The target is a helix-turn-helix transcriptional regulator from a Gemmatimonadota bacterium, possibly just one domain of it.

Target sequence: MIRFSNTDRRRLARCCHALSDETRLRILERLSTGERCVCELTAALGAGQSRLSFHLKTLRDAGLVRDRRDGRWMYYAIDPEAVAEVGQLLGRVAARPQHQLPVLV

The starting binder is a 77-residue minibinder: SLLALLLRREQRLIRQMKEAMDARYAWQRRQRRAGRGPAGEEDAAFKARIDQLMDQMNEVEELIRQVEQRLAEAAAQ

The two are predicted to dock like this:
Amino acid sequence: MIRFSNTDRRRLARCCHALSDETRLRILERLSTGERCVCELTAALGAGQSRLSFHLKTLRDAGLVRDRRDGRWMYYAIDPEAVAEVGQLLGRVAARPQHQLPVLV
Amino acid sequence: SLLALLLRREQRLIRQMKEAMDARYAWQRRQRRAGRGPAGEEDAAFKARIDQLMDQMNEVEELIRQVEQRLAEAAAQ
Repeated sequence: MIRFSNTDRRRLARCCHALSDETRLRILERLSTGERCVCELTAALGAGQSRLSFHLKTLRDAGLVRDRRDGRWMYYAIDPEAVAEVGQLLGRVAARPQHQLPVLV
Repeated sequence: SLLALLLRREQRLIRQMKEAMDARYAWQRRQRRAGRGPAGEEDAAFKARIDQLMDQMNEVEELIRQVEQRLAEAAAQ
């Protein structure tokens, strides 16, 4: 029987909450090809800086993106380990018995 | 209304940001095709314009926040 630890359950819930917004998914799509600053995201998504900064903070606080500062500019990138962990945790509830593996390719 | 005017100004600044970023991307592509890095005074000028737009957008968005807060307080009265 698969059980989440209390820590894993809380973290998965935070990540799923952060992912439950279409604007935040569009942000992740833009970040999938590399690091972007807030100004690039404003231009690409047609959304104001304050609103995007709030969304980016939500993603960062969930651990799904990392930030770095370069002067006045804040850059964001996907944390690939964190995203993979969410997928792995979710996959555990859909995993078949140990003598069967998910279909690959 | 004041809120409508501020929202329209914010949308204008977002369009100007898109134009500035598109101009910088086009310039960067030309530098790469010519075998040059995207640096120097030309890149600094692109960044300065983007910084100016960021500042103007922060100002407008702060005003929008203040107006929205006052409207919410009035509605709760």

The target's site comprises helical residues V38, C39, E40, T42, A43 and Q49 to R51, loop residues G46 to G48 and R72, and W73 on a strand. All structures and binding outcomes here are computed, not measured. Swaps are always in the binder, and each mutant is compared with the reference, the leading design at that point.

Is the binder predicted to bind better with M54K and E61N? Both sit on its second helix: M54 rests against target Q49, while E61 hydrogen-bonds to target S50 and the Q49 and S50 backbone.

Result: No, far worse. No reliable binding geometry emerges, and either swap could be responsible.

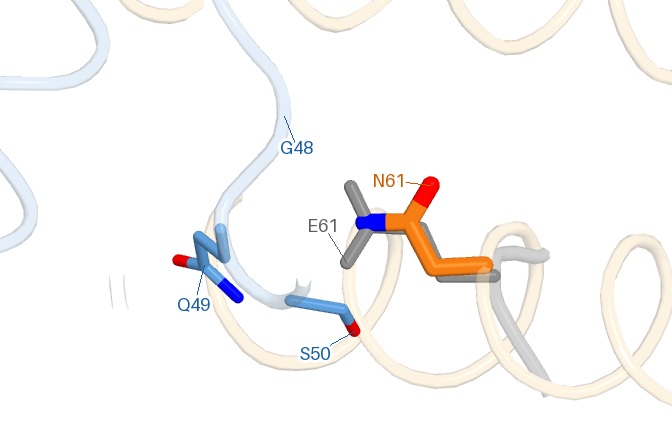
E61N overlaid on the reference pose near G48, Q49 and S50, with the old side chain gray, the new one orange and target residues blue. Here and below, any dashes link polar atoms that lie close in one sampled model; the text follows the consensus of the predictions, so the two can differ.

What happens to predicted binding with Y25F and E61S? Y25, on the first helix, hydrogen-bonds to target E40, and E61 holds Q49 and S50.

Result: It deteriorates sharply. F25, lacking the hydroxyl, keeps no stable contact, S61 only grazes Q49 and S50, and binder M54 loses Q49.

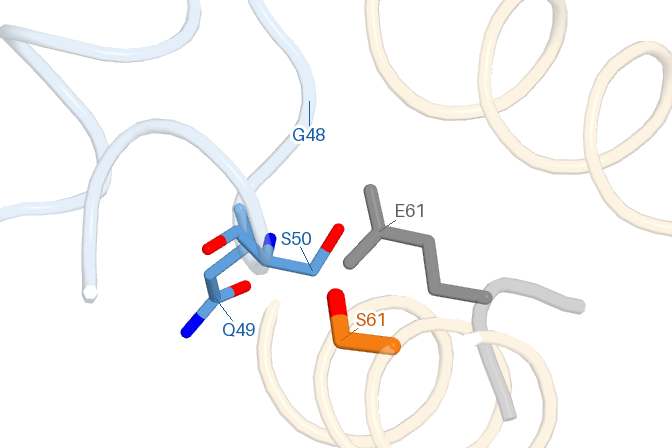
E61S beside target G48, Q49 and S50.

How would E61S alone, at that same hydrogen-bonding position, change modelled engagement?

Result: It weakens engagement greatly, even with Y25 intact. Binder M54 again loses Q49, and M21 loses target A43. Serine probably lacks the reach and charge with which glutamate accepts backbone hydrogen bonds.

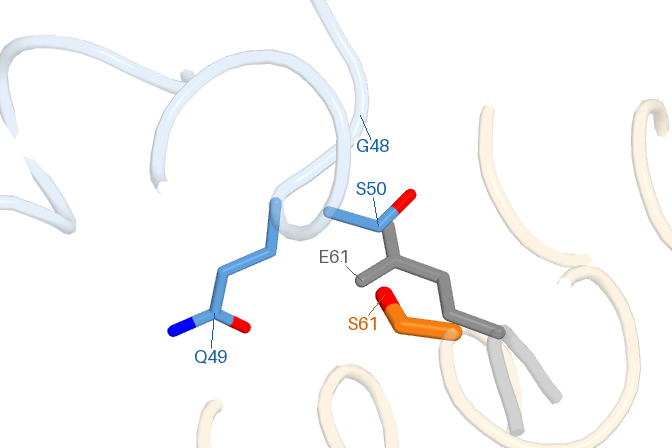
E61S with target G48, Q49 and S50.

Is better binding expected with D55P and E61D? On the second helix, D55 forms a salt bridge with target R72, and E61 bonds to Q49 and S50.

Result: No, far worse, with no dependable placement on the target. Proline may distort the helix and aspartate may fall short, but their effects cannot be separated.

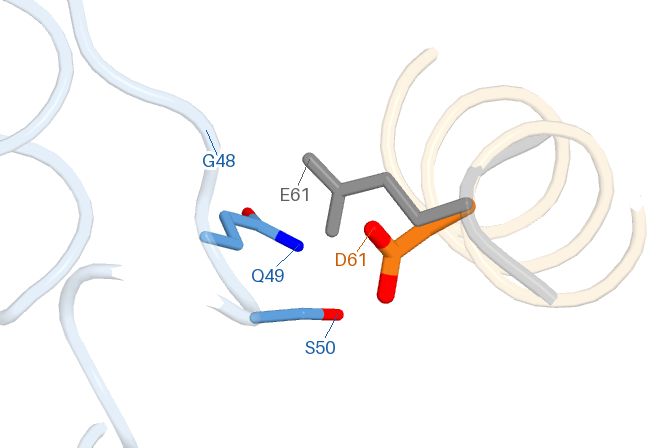
E61D overlaid on the reference pose near target G48, Q49 and S50.

What happens to computed binding with E10R and M21L, both on the first helix? E10 just brushes target G48, and M21 lies against target E40 and A43.

Result: It improves, and this mutant becomes the reference. The binder shifts: L21 meets C39 and E40, M17 trades C39 for A43, and I14 leaves T42 and A47. Leucine may fit more snugly, though neither swap is isolated. R10 lands near the like-charged target R51, which hardly explains a gain.

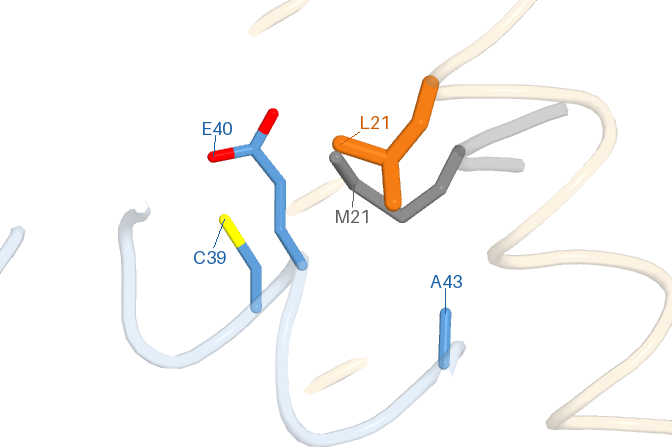
M21L among target C39, E40 and A43.

How would K47I and D51V change predicted engagement? On the second helix, K47 leans on target W73, while D51 touches R72 and W73 and hydrogen-bonds to the latter.

Result: They weaken it greatly, leaving the binder's position uncertain. Valine cannot make that hydrogen bond, and isoleucine may replace lysine's flexible chain poorly.

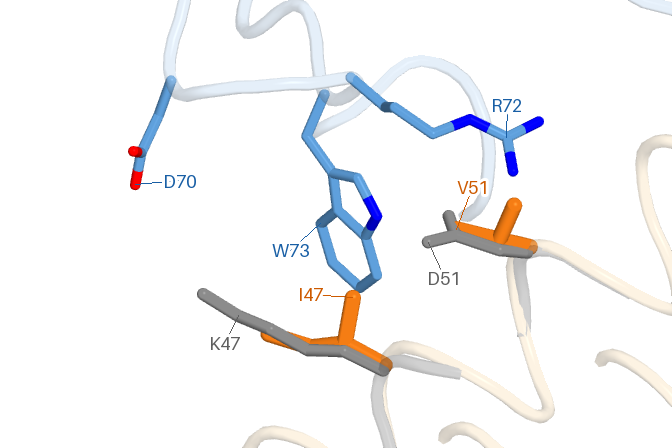
D51V and K47I overlaid on the reference pose near target D70, R72 and W73.

Is the binder predicted to bind better with K47N and E61V? K47 covers target W73, and E61, in the shifted pose, hydrogen-bonds to the target's G48 backbone.

Result: No, far worse. No trustworthy complex appears. Valine offers no polar group and asparagine shortens the chain beside W73, so both may contribute.

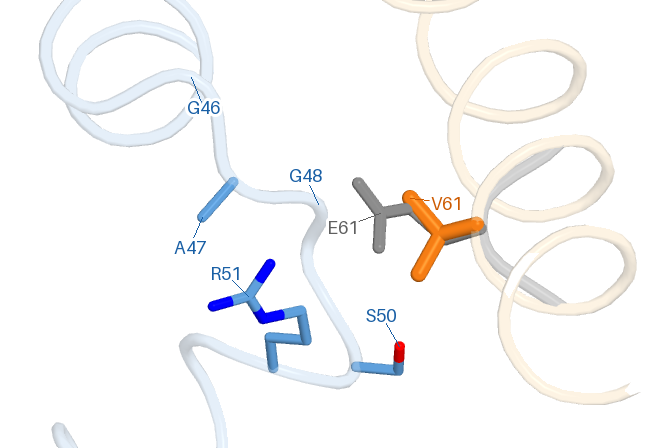
E61V overlaid on the reference pose near target G46 to G48, S50 and R51.

What happens to modelled binding with K47W alone, replacing the lysine against target W73?

Result: It deteriorates sharply, and no convincing arrangement is found. This swap is enough by itself, suggesting that a slender, positive side chain suits the edge of W73 better than another bulky ring.

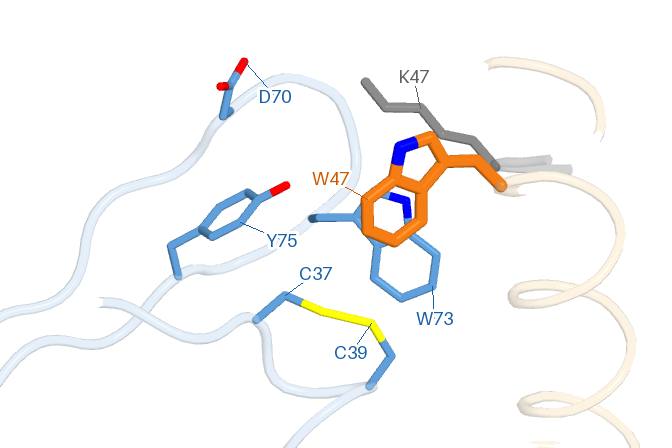
K47W near target C37, C39, D70, W73 and Y75.

How would D51S and M54R change expected engagement? D51 contacts target R72 and W73, while M54, a helical turn along, now lies against target C39 and T42.

Result: They weaken it greatly, and the binder finds no settled position. Serine gives up the negative charge beside R72, and arginine may bury a positive one in a largely nonpolar contact.

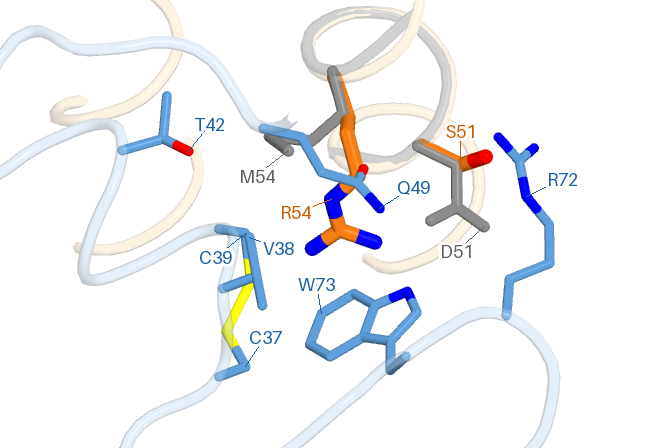
M54R and D51S overlaid on the reference pose near target C39, T42, Q49, R72 and W73.

Is better binding predicted with M57E? This second-helix methionine sits against target T42 and G48.

Result: Yes, better, and the mutant becomes the reference. E57 keeps G48 and hydrogen-bonds to Q49, including its backbone. Binder I14 and M17 reach T42, M54 reaches V38, and R10 moves away from R51. The carboxylate probably satisfies polar groups at the start of a target helix, which methionine serves poorly.

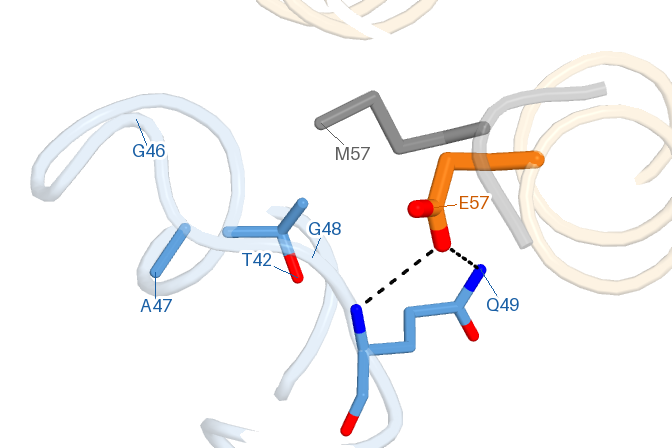
M57E beside target T42 and G46 to Q49.

What happens to computed binding with K18V and K47F? K18, on the first helix, skims target A43, and K47 rests on target W73.

Result: It deteriorates sharply, with no credible docking. Phenylalanine may share tryptophan's problem at position 47, but K18V could also contribute.

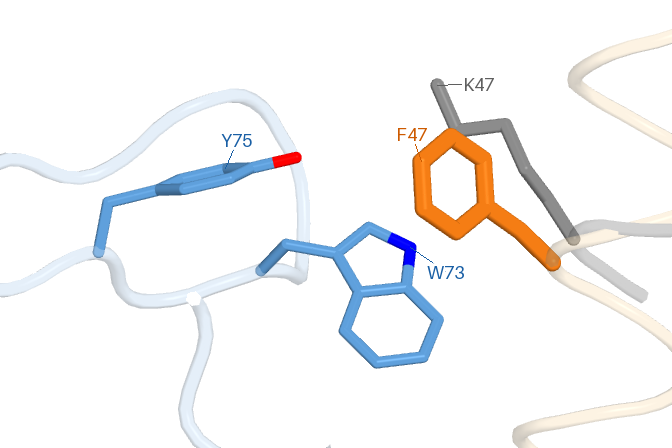
K47F near target W73 and Y75.

How would L21F and D51E change modelled engagement? L21 touches target C39 and E40, and D51 now salt-bridges to target R72 while hydrogen-bonding to W73.

Result: They weaken it. E51 preserves both bonds and F21 extends to target C37 and W73, yet binder I50 loses C39 and M54 loses V38. The larger side chains may crowd their neighbours off the target.

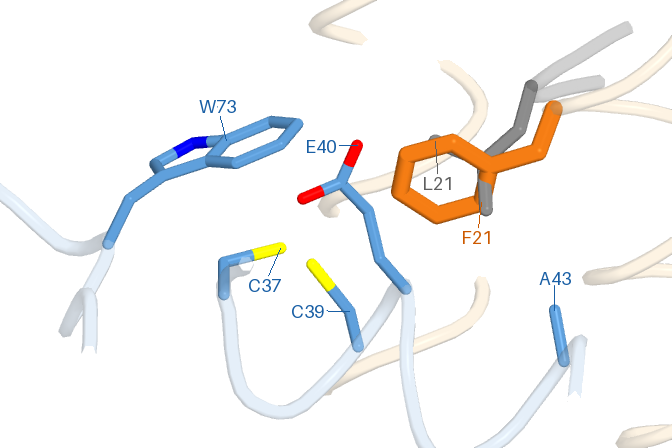
L21F among target C37, C39, E40, A43 and W73.

Is the binder expected to bind better with E57M and E61D? E57 hydrogen-bonds to target Q49, and E61 is again bonded to Q49 and S50.

Result: No, worse. M57 only grazes T42 and D61 skims G48 and Q49, so both positions lose their hydrogen bonds, although R10 gains one to the target's G46 backbone. Aspartate keeps the charge, which suggests that length matters too, but the reversal at 57 could itself explain the drop.

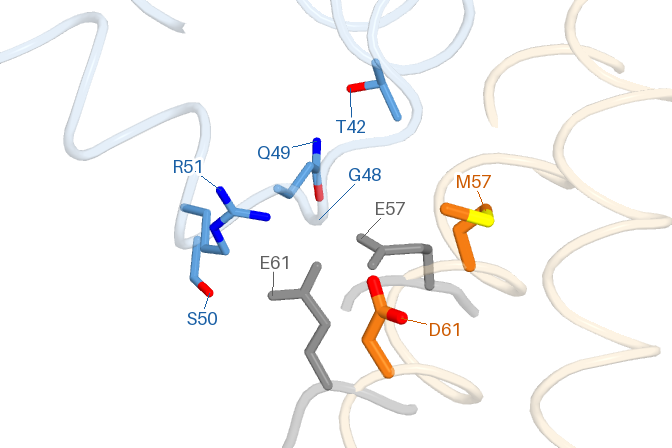
E61D and E57M near target T42 and G48 to R51.

What happens to predicted binding with M17I and N58L? M17, on the first helix, contacts target T42, and N58, on the second, hydrogen-bonds to target Q49.

Result: It improves, making this mutant the reference. I17 lies only lightly against C39, T42 and A43, L58 nestles against Q49, and binder D51 loses its salt bridge to R72. The contacts do not explain the gain, though leucine's greater liking for helices may help.

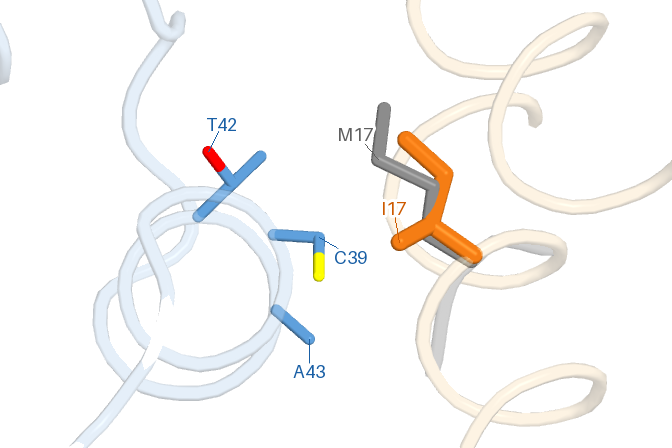
M17I near target C39, T42 and A43.

How would K18M and L58E change computed engagement? K18 now rests on target A43, and L58 on target Q49.

Result: They weaken it greatly, and no binding mode is well supported. Losing lysine's charge, or adding an acid beside binder D55 and E57, could be the cause.

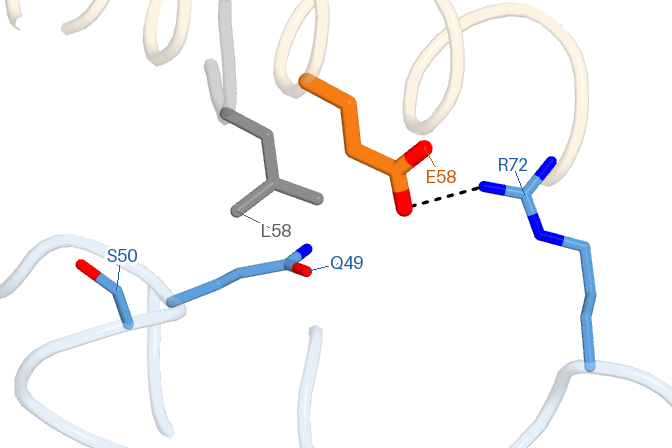
L58E near target Q49, S50 and R72.

Is better binding predicted with K18V and L21M? On the first helix, K18 meets target A43, and L21 meets target C39 and E40.

Result: No, far worse, with no reliable placement. Methionine at 21 allowed a modelled complex in the starting binder, so suspicion falls on K18V, though it is never tried alone.

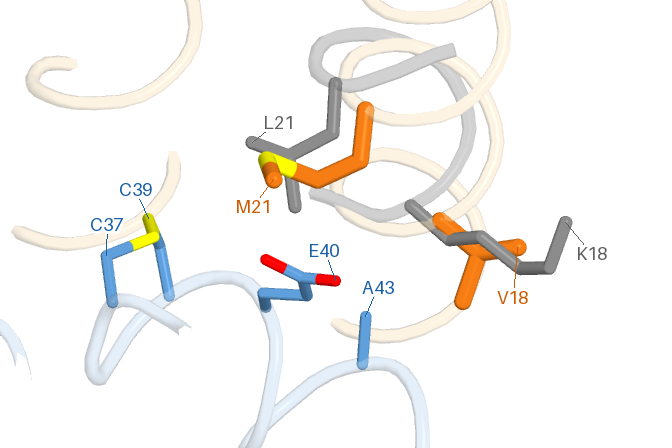
L21M and K18V near target C37, C39, E40 and A43.

The best design overall carries E10R, M17I, M21L, M57E and N58L. It is predicted to bind far better than the start, with a confidently modelled interface.

Final sequence: SLLALLLRRRQRLIRQIKEALDARYAWQRRQRRAGRGPAGEEDAAFKARIDQLMDQELEVEELIRQVEQRLAEAAAQ

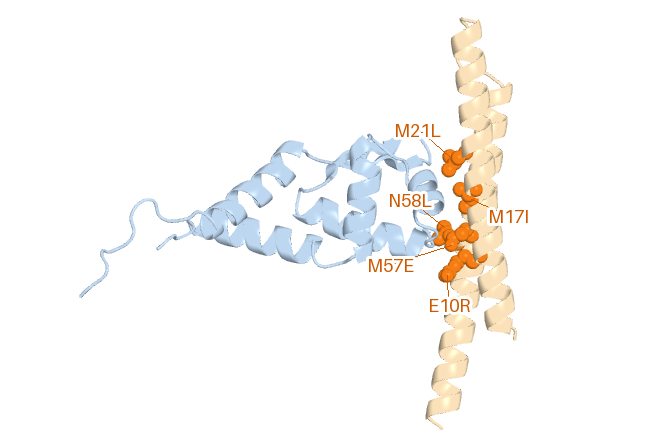
The final complex, with the target pale blue, the binder pale orange and changed side chains as orange spheres.

So what does this target want? The predictions favor glutamates at binder positions 57 and 61, long enough to hydrogen-bond with target Q49 and S50, backbone included. They favor nonpolar side chains across the target's V38 to A47 surface, supplied by binder I14, L21, I50 and M54, with L58 against Q49. At target R72 and W73, they favor lysine at 47 along the ring, aspartate at 51 hydrogen-bonding to it, and aspartate at 55 pairing with the arginine. R10 is less clearly useful, since it ends up near target R51 again.

The clearest things to avoid, each tried alone, are serine at 61 and tryptophan at 47. Less certainly, because these swaps came in pairs, the predictions disfavor other replacements at those positions, removing K18, positive charge at 54, proline at 55, an acid at 58, and extra bulk at 21 and 51.